The target is a DUF982 domain-containing protein from the Rhizobium/Agrobacterium group.

Target sequence: MTVNLIINGLFDEPIYAGSGRYLVEEIGSVDEALGYMETRAFDENDLIANVTCKALSKCLEGQLPVSAARETFYRMLKKKGLLVEPRTALNDGEFSERDVA

Starting minibinder sequence: MILEEVYIRLNDWYALLFEVERSDGKVQVILYIEQFDYDSPPDNPPARSRLIYRVPDEEQGRRLNSIVIEKLARDIDDVREIRRIFVEVVESA

A model of the two together, with the target as the first chain:
Amino acid sequence: MTVNLIINGLFDEPIYAGSGRYLVEEIGSVDEALGYMETRAFDENDLIANVTCKALSKCLEGQLPVSAARETFYRMLKKKGLLVEPRTALNDGEFSERDVA
Amino acid sequence: MILEEVYIRLNDWYALLFEVERSDGKVQVILYIEQFDYDSPPDNPPARSRLIYRVPDEEQGRRLNSIVIEKLARDIDDVREIRRIFVEVVESA
């Protein structure tokens, strides 16, 4: 039996992505990157998101190197303003001054 | 400083560590997702990734953790579902 827990497409370094005002996700694999894409639910006509999903899927099918899929995902995050600096992600991102009490 | 920590061995594939942490006067919830690979030698650490969410205080952090825990099915075998549940809960709060 194949292992039930196979980490597909492990990145050599994690990528930190913003999600809303207060959430930062540490993404360390192609599987996790696909989860990010699914959760964000980008527009069906969003060309860069569509290309990114295809690259991640090709990587899982063995048709694209992990490094290439990672680069495509990274560039999409950067272009969309979703990329979070590792320093900020690890030291608590900026908190809104708005009082939530 | 870790204000609360709850460890859950969800099933054979996943263990989850829920933390409420204070750092520099700010409070955050951290979910660590540990993924086990049964083909690896026993002393290899599990793969780990995390999600970090800023909260106004420790009580809200504990409440969010409790809600996430209640939504987790024991038979989840896809890390994307665990992450989706966490994101849904924190963004709905």

All structures here are computer models, and every effect on binding is predicted from them rather than measured.

The first step is S49H/P56M. Binder Ser49, on strand 4, hydrogen-bonds to target Glu32, while binder Pro56 lies in a loop with no steady target contact. Should the pair be adopted, the target is predicted to be held more weakly. The variant has no reliable bound pose. Histidine may be too bulky to reproduce the serine's hydrogen bond, although the loss of proline could also contribute.

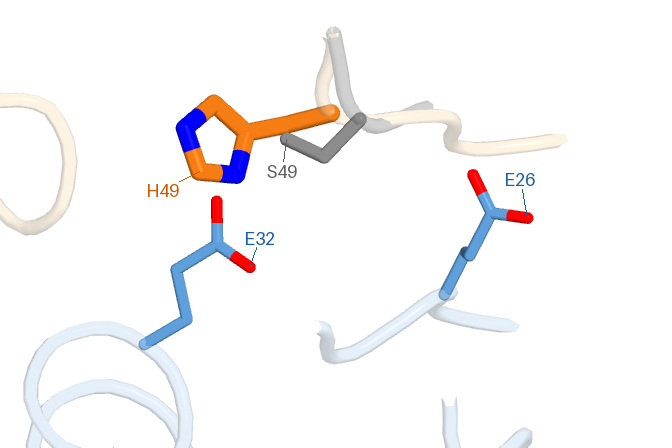
S49H laid onto the baseline pose, with the old side chain in gray, the new one in orange and target Glu26 and Glu32 in blue. Throughout, dashed lines are the polar contacts of just the one model drawn; the discussion ignores those that don't recur across predictions.

The next mutation, R83E, falls on binder helix 2, where Arg83 forms salt bridges with target Glu25 and Glu32 and hydrogen-bonds to the backbone of target Glu26. The predicted verdict is much worse binding. No dependable complex emerges, probably because the mutation removes both salt bridges and sets a negative charge beside two others.

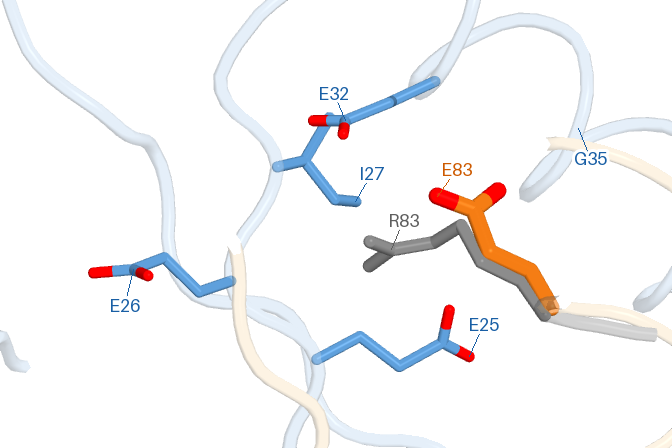
R83E laid onto the baseline pose, with target Glu25, Glu26, Ile27, Glu32 and Gly35.

On the same binder helix, F86H replaces a phenylalanine that rests against target Leu23. This change greatly decreases the binder's predicted affinity, and the histidine's contacts cannot be assigned with confidence. Its ring is smaller and more polar, and is presumably a poor partner for a hydrophobic leucine.

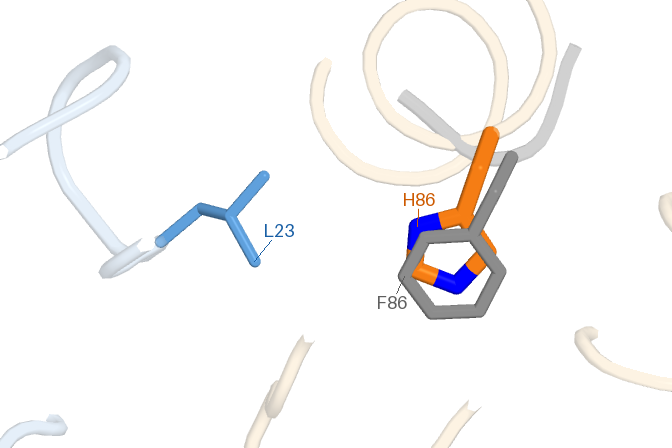
F86H beside target Leu23.

S49K/R83N alters two binder residues that share target Glu32: Ser49 hydrogen-bonds to it, and Arg83 pairs with both it and target Glu25. If these mutations go ahead, the baseline is expected to remain the better binder. The variant's placement is uncertain. A lysine at position 49 apparently cannot make up for the two original side chains, though the separate costs are unknown.

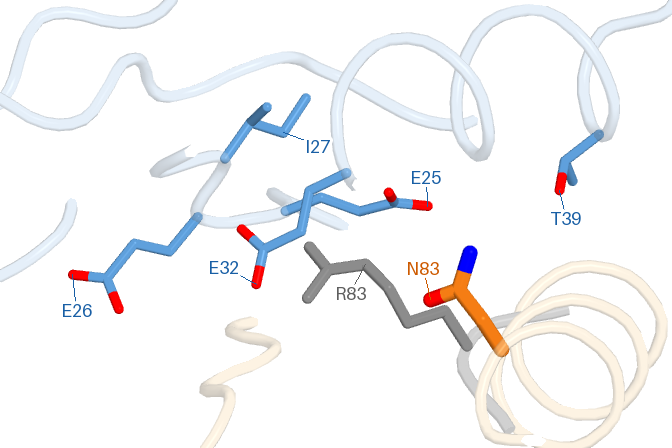
R83N with target Glu25, Glu26, Ile27, Glu32 and Thr39.

R50H acts on binder strand 4, where Arg50 engages target Glu26 through backbone hydrogen bonding, side-chain packing and a salt bridge. With histidine in its place, the target is predicted to be held far more weakly. The modelling settles on no clear pose. Histidine could in principle keep the backbone bonds, so the loss points to arginine's reach and positive charge.

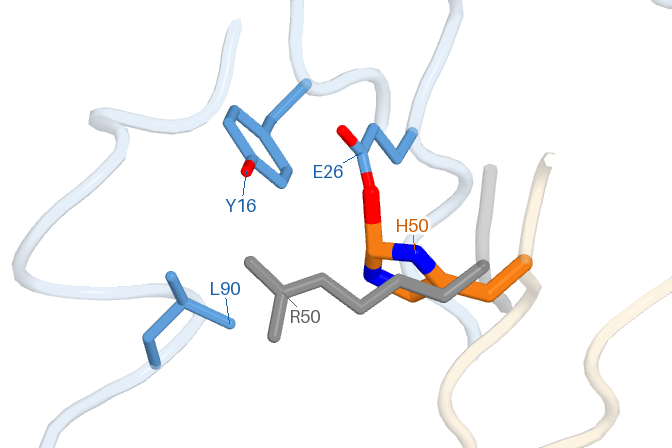
R50H with target Tyr16, Glu26 and Leu90.

S49N changes only the binder serine that hydrogen-bonds to target Glu32. The computed verdict is worse binding, with no trustworthy geometry for the complex. Since asparagine can also donate a hydrogen bond, polarity alone seems insufficient, and the short reach of the serine hydroxyl may be what suits this site.

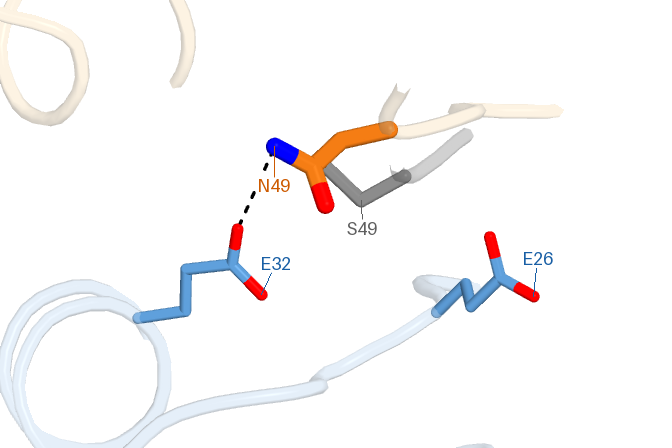
S49N beside target Glu26 and Glu32.

S49P/P56N again replaces that serine partner of target Glu32, together with binder Pro56, which has no regular partner. Together the changes decrease predicted affinity and leave the new contacts unresolved. Proline lacks both a hydroxyl and a backbone NH and tends to distort strands, making position 49 the likelier cause, though it is not tested alone here.

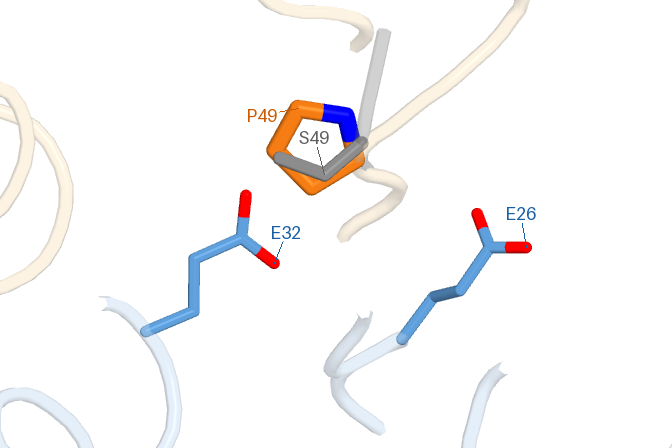
S49P beside target Glu26 and Glu32.

R80Y/E91D modifies two sites on binder helix 2. Arg80 forms a salt bridge with target Glu38 and lies against target Asp31, Leu34 and Gly35, while binder Glu91 hydrogen-bonds to target Ser19. If both mutations are made, the baseline is predicted to be the better binder by a wide margin. No convincing pose is found. Tyrosine cannot form the salt bridge and the shorter aspartate may not reach the serine, so either could be responsible.

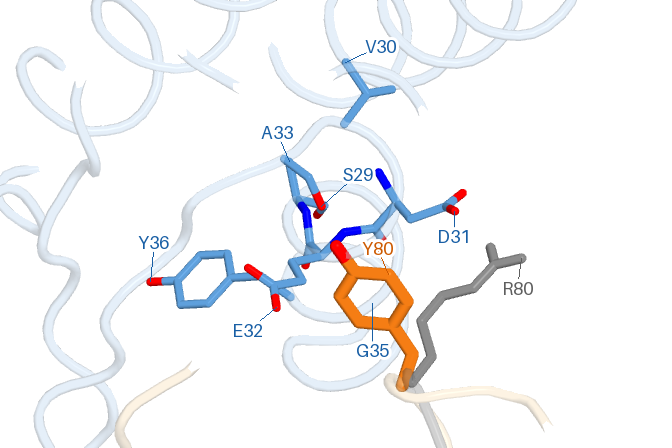
R80Y laid onto the baseline pose, with target residues including Asp31, Glu32, Gly35 and Tyr36.

D39I/I52L combines a change at binder Asp39, a loop residue that only grazes target Val3, with one at binder Ile52, whose backbone pairs with that of target Val24. Should these be adopted, a weaker hold on the target is expected. The bound arrangement is unclear. Leucine favors strands less than the β-branched isoleucine does, which might loosen the pairing, but a hydrophobic residue in the loop may carry its own cost.

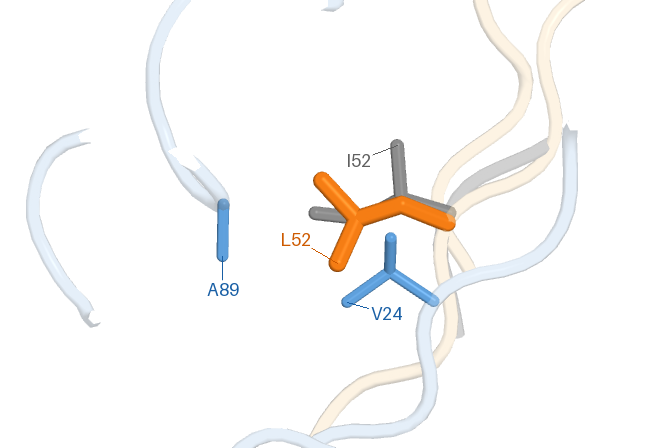
I52L with target Val24 and Ala89.

A47L enlarges a side chain on binder strand 4, where Ala47 touches target Ile7. Here the predicted verdict is improved binding, and the variant replaces the starting design as the baseline. Leu47 keeps the contact with target Ile7 and also reaches target Leu10. The gain probably comes from covering hydrophobic loop surface that a methyl group leaves open.

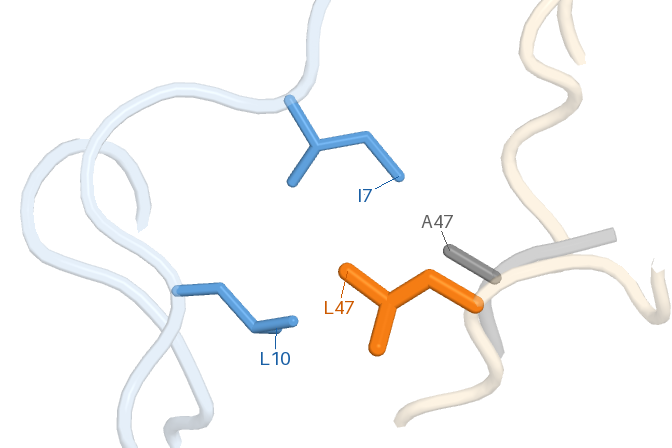
A47L with target Ile7 and Leu10.

The following step is Q35E/R50I. In this baseline, binder Gln35 on strand 3 hydrogen-bonds to target Glu32, and binder Arg50 touches target Leu90 as well as bonding to Glu26. The double change sharply lowers predicted affinity, and no reliable complex is obtained. Isoleucine forfeits the salt bridge, in keeping with the reading of R50H, while the new glutamate may be repelled by target Glu32.

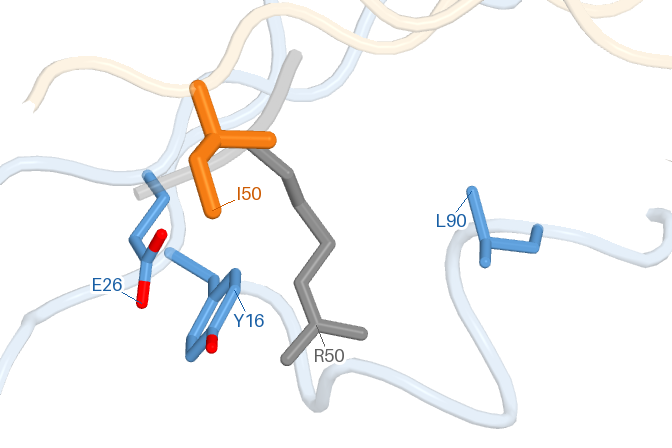
R50I with target Tyr16, Glu26 and Leu90.

L10V/I52R changes the binder's own Leu10, a strand 1 residue without lasting target contact, and Ile52, the backbone partner of target Val24. If the pair goes ahead, the baseline is expected to be much the stronger binder. The variant cannot be placed with confidence. A long, charged arginine may disturb the paired strands, or the smaller valine may weaken the binder's fold.

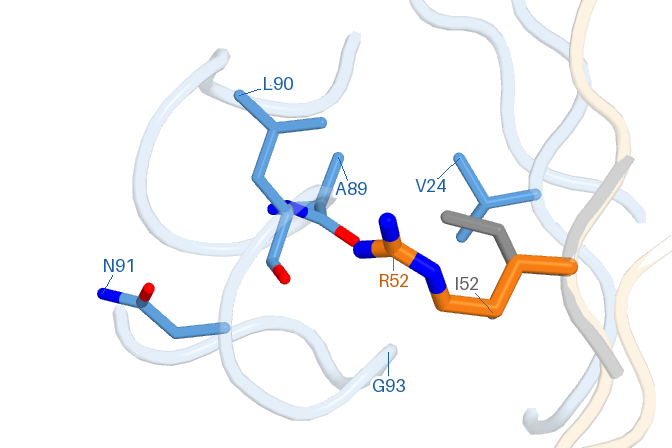
I52R laid onto the baseline pose, with target Val24, Ala89, Leu90, Asn91 and Gly93.

D77L/R83H replaces binder Asp77, a loop residue that brushes target Asn4, and binder Arg83, which bridges target Glu25 and Glu32. With both adopted, the target is predicted to be held much more weakly. The new contacts remain undetermined. Histidine is short and mostly neutral, so loss of the salt bridges is a plausible cause, although D77L may share in the effect.

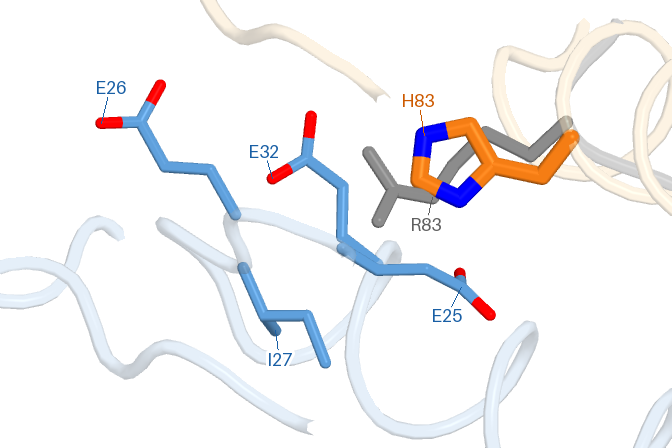
R83H laid onto the baseline pose, with target Glu25, Glu26, Ile27 and Glu32.

W13R/R83E pairs the charge reversal beside target Glu25 and Glu32 with a mutation of binder Trp13, a loop residue lying against target Asn4. Binding is computed to be far worse, again without a well-defined pose. R83E alone is already very costly in the starting design, and an arginine added in the loop evidently does not rescue it.

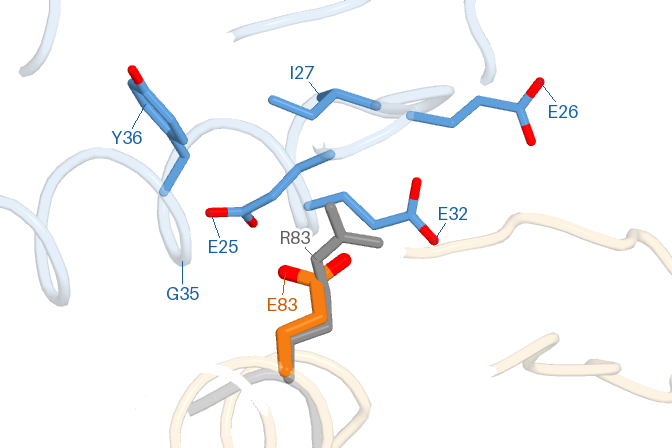
R83E laid onto the baseline pose, with target Glu25, Glu26, Ile27, Glu32, Gly35 and Tyr36.

S23V/R54Q involves binder Ser23 on strand 2, in marginal contact with target Asn91, and binder Arg54 on strand 4, which lies against target Tyr22 and pairs with its backbone. These changes greatly increase predicted affinity, and both join A47L in the baseline. Val23 now packs against target Asn91 and Gln54 keeps both interactions with target Tyr22, while binder Tyr38 loses its contact with target Leu5. Valine may help through packing and its preference for strands, but the contacts do not explain so large a gain, and neither mutation can be credited alone.

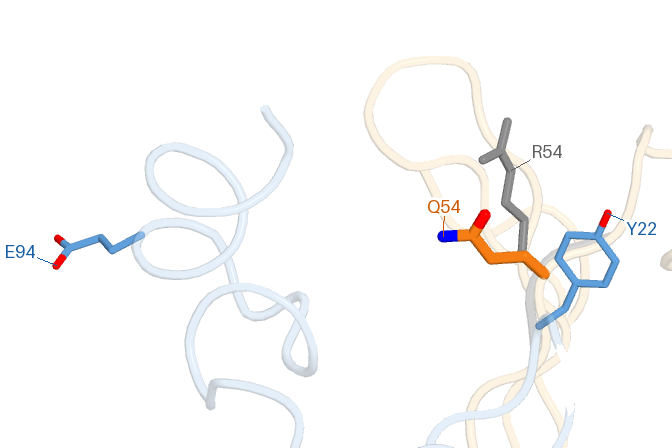
R54Q with target Tyr22 and Glu94.

Y53I/R83M removes the ring of binder Tyr53, which sits against target Tyr22 and Leu23, and the charge of binder Arg83, which faces target Glu25 and Glu32. If they go ahead, the baseline is predicted to bind far better than the variant. No credible binding mode results. Methionine has much of arginine's length but forms no salt bridge, and isoleucine may cover less surface than tyrosine, so both could contribute.

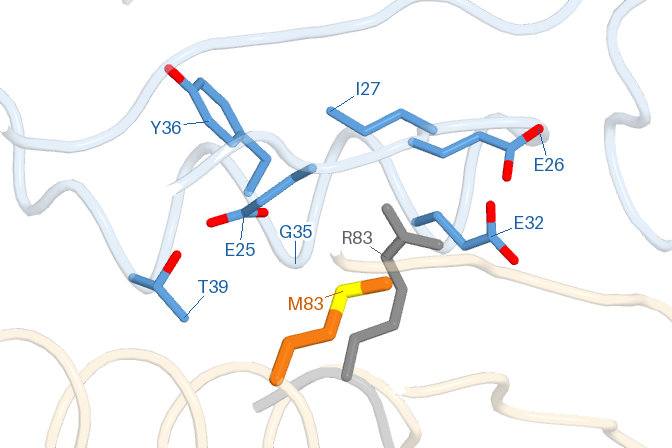
R83M with target residues including Glu25, Glu26, Glu32 and Thr39.

L47H/Q54E revisits binder Leu47, in contact with target Ile7 and Leu10, and binder Gln54, paired with target Tyr22. Should both be adopted, the target is predicted to be held more tightly, and the variant becomes the baseline. His47 gives up target Ile7 but keeps Leu10, touches Gly28 and hydrogen-bonds to Glu32. Binder Glu54 retains the contacts with target Tyr22, and a close approach of like charges between binder Asp78 and target Asp31 disappears. Histidine may suit this border between hydrophobic and acidic surface, although its effect cannot be separated from that of Q54E.

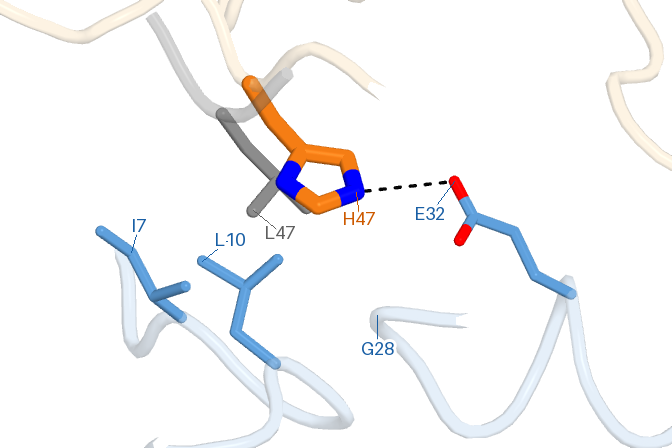
L47H with target Ile7, Leu10, Gly28 and Glu32.

E54W places a large aromatic side chain where binder Glu54 rests on target Tyr22 and bonds to its backbone. The predicted verdict is worse binding, so glutamate stays. Trp54 preserves both contacts, and binder Gln35 gains a hydrogen bond to target Glu32, so the contacts do not account for the decline. The extra hydrophobic bulk may simply be ill suited to this position.

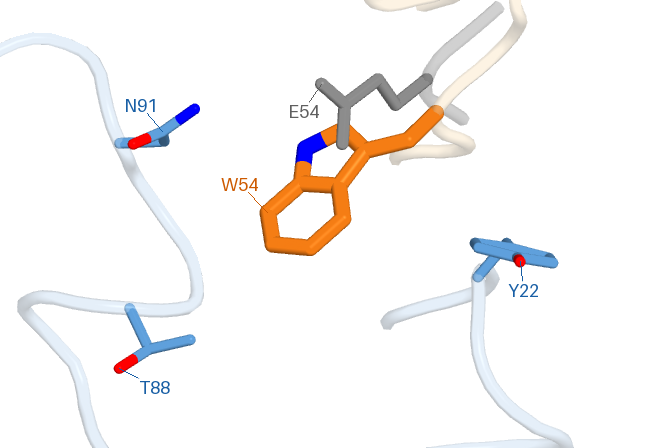
E54W with target Tyr22, Thr88 and Asn91.

The best design overall carries S23V/A47H/R54E relative to the starting binder and is predicted to bind far better than it.

Final sequence: MILEEVYIRLNDWYALLFEVERVDGKVQVILYIEQFDYDSPPDNPPHRSRLIYEVPDEEQGRRLNSIVIEKLARDIDDVREIRRIFVEVVESA

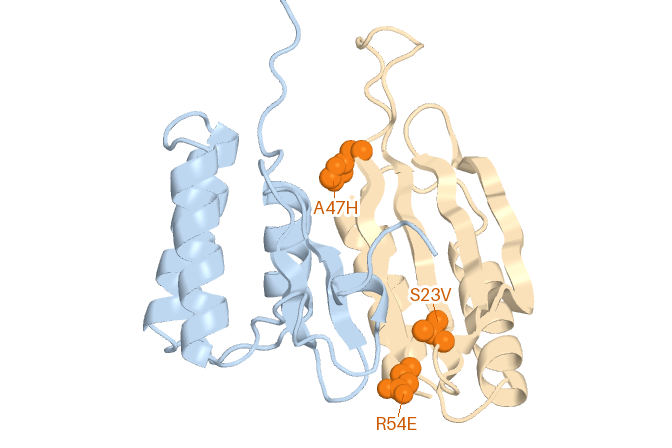
The final complex, with the target in pale blue, the binder in pale orange and the side chains that differ from the start as orange spheres.

The predictions favor a binder that pairs its strand 4 with the target's strand, using backbone hydrogen bonds from binder positions 50, 52 and 54 to target Glu26, Val24 and Tyr22, respectively. The acidic surface alongside calls for long, positive side chains, with binder Arg50 meeting target Glu26 and binder Arg83 meeting target Glu25 and Glu32. Binder Arg80 forms salt bridges with target Asp31 and Glu38 in the final model, though it is tested only in a double mutation. Target Leu23 calls for hydrophobic cover, supplied by binder Tyr53, Phe86, Val87 and Val90, with the clearest evidence for Phe86.

Elsewhere on the binder, the predictions favor a small serine at position 49 to bond with target Glu32, and a side chain larger than alanine at position 47 to reach target Leu10. Valine at 23, histidine at 47 and isoleucine at 52 are supported only by paired changes, while position 54 appears not to need a positive charge. The models argue against neutralizing or reversing the charges at binder positions 50, 80 and 83, putting a polar ring at 86, placing a larger residue or proline at 49, or introducing tryptophan at 54.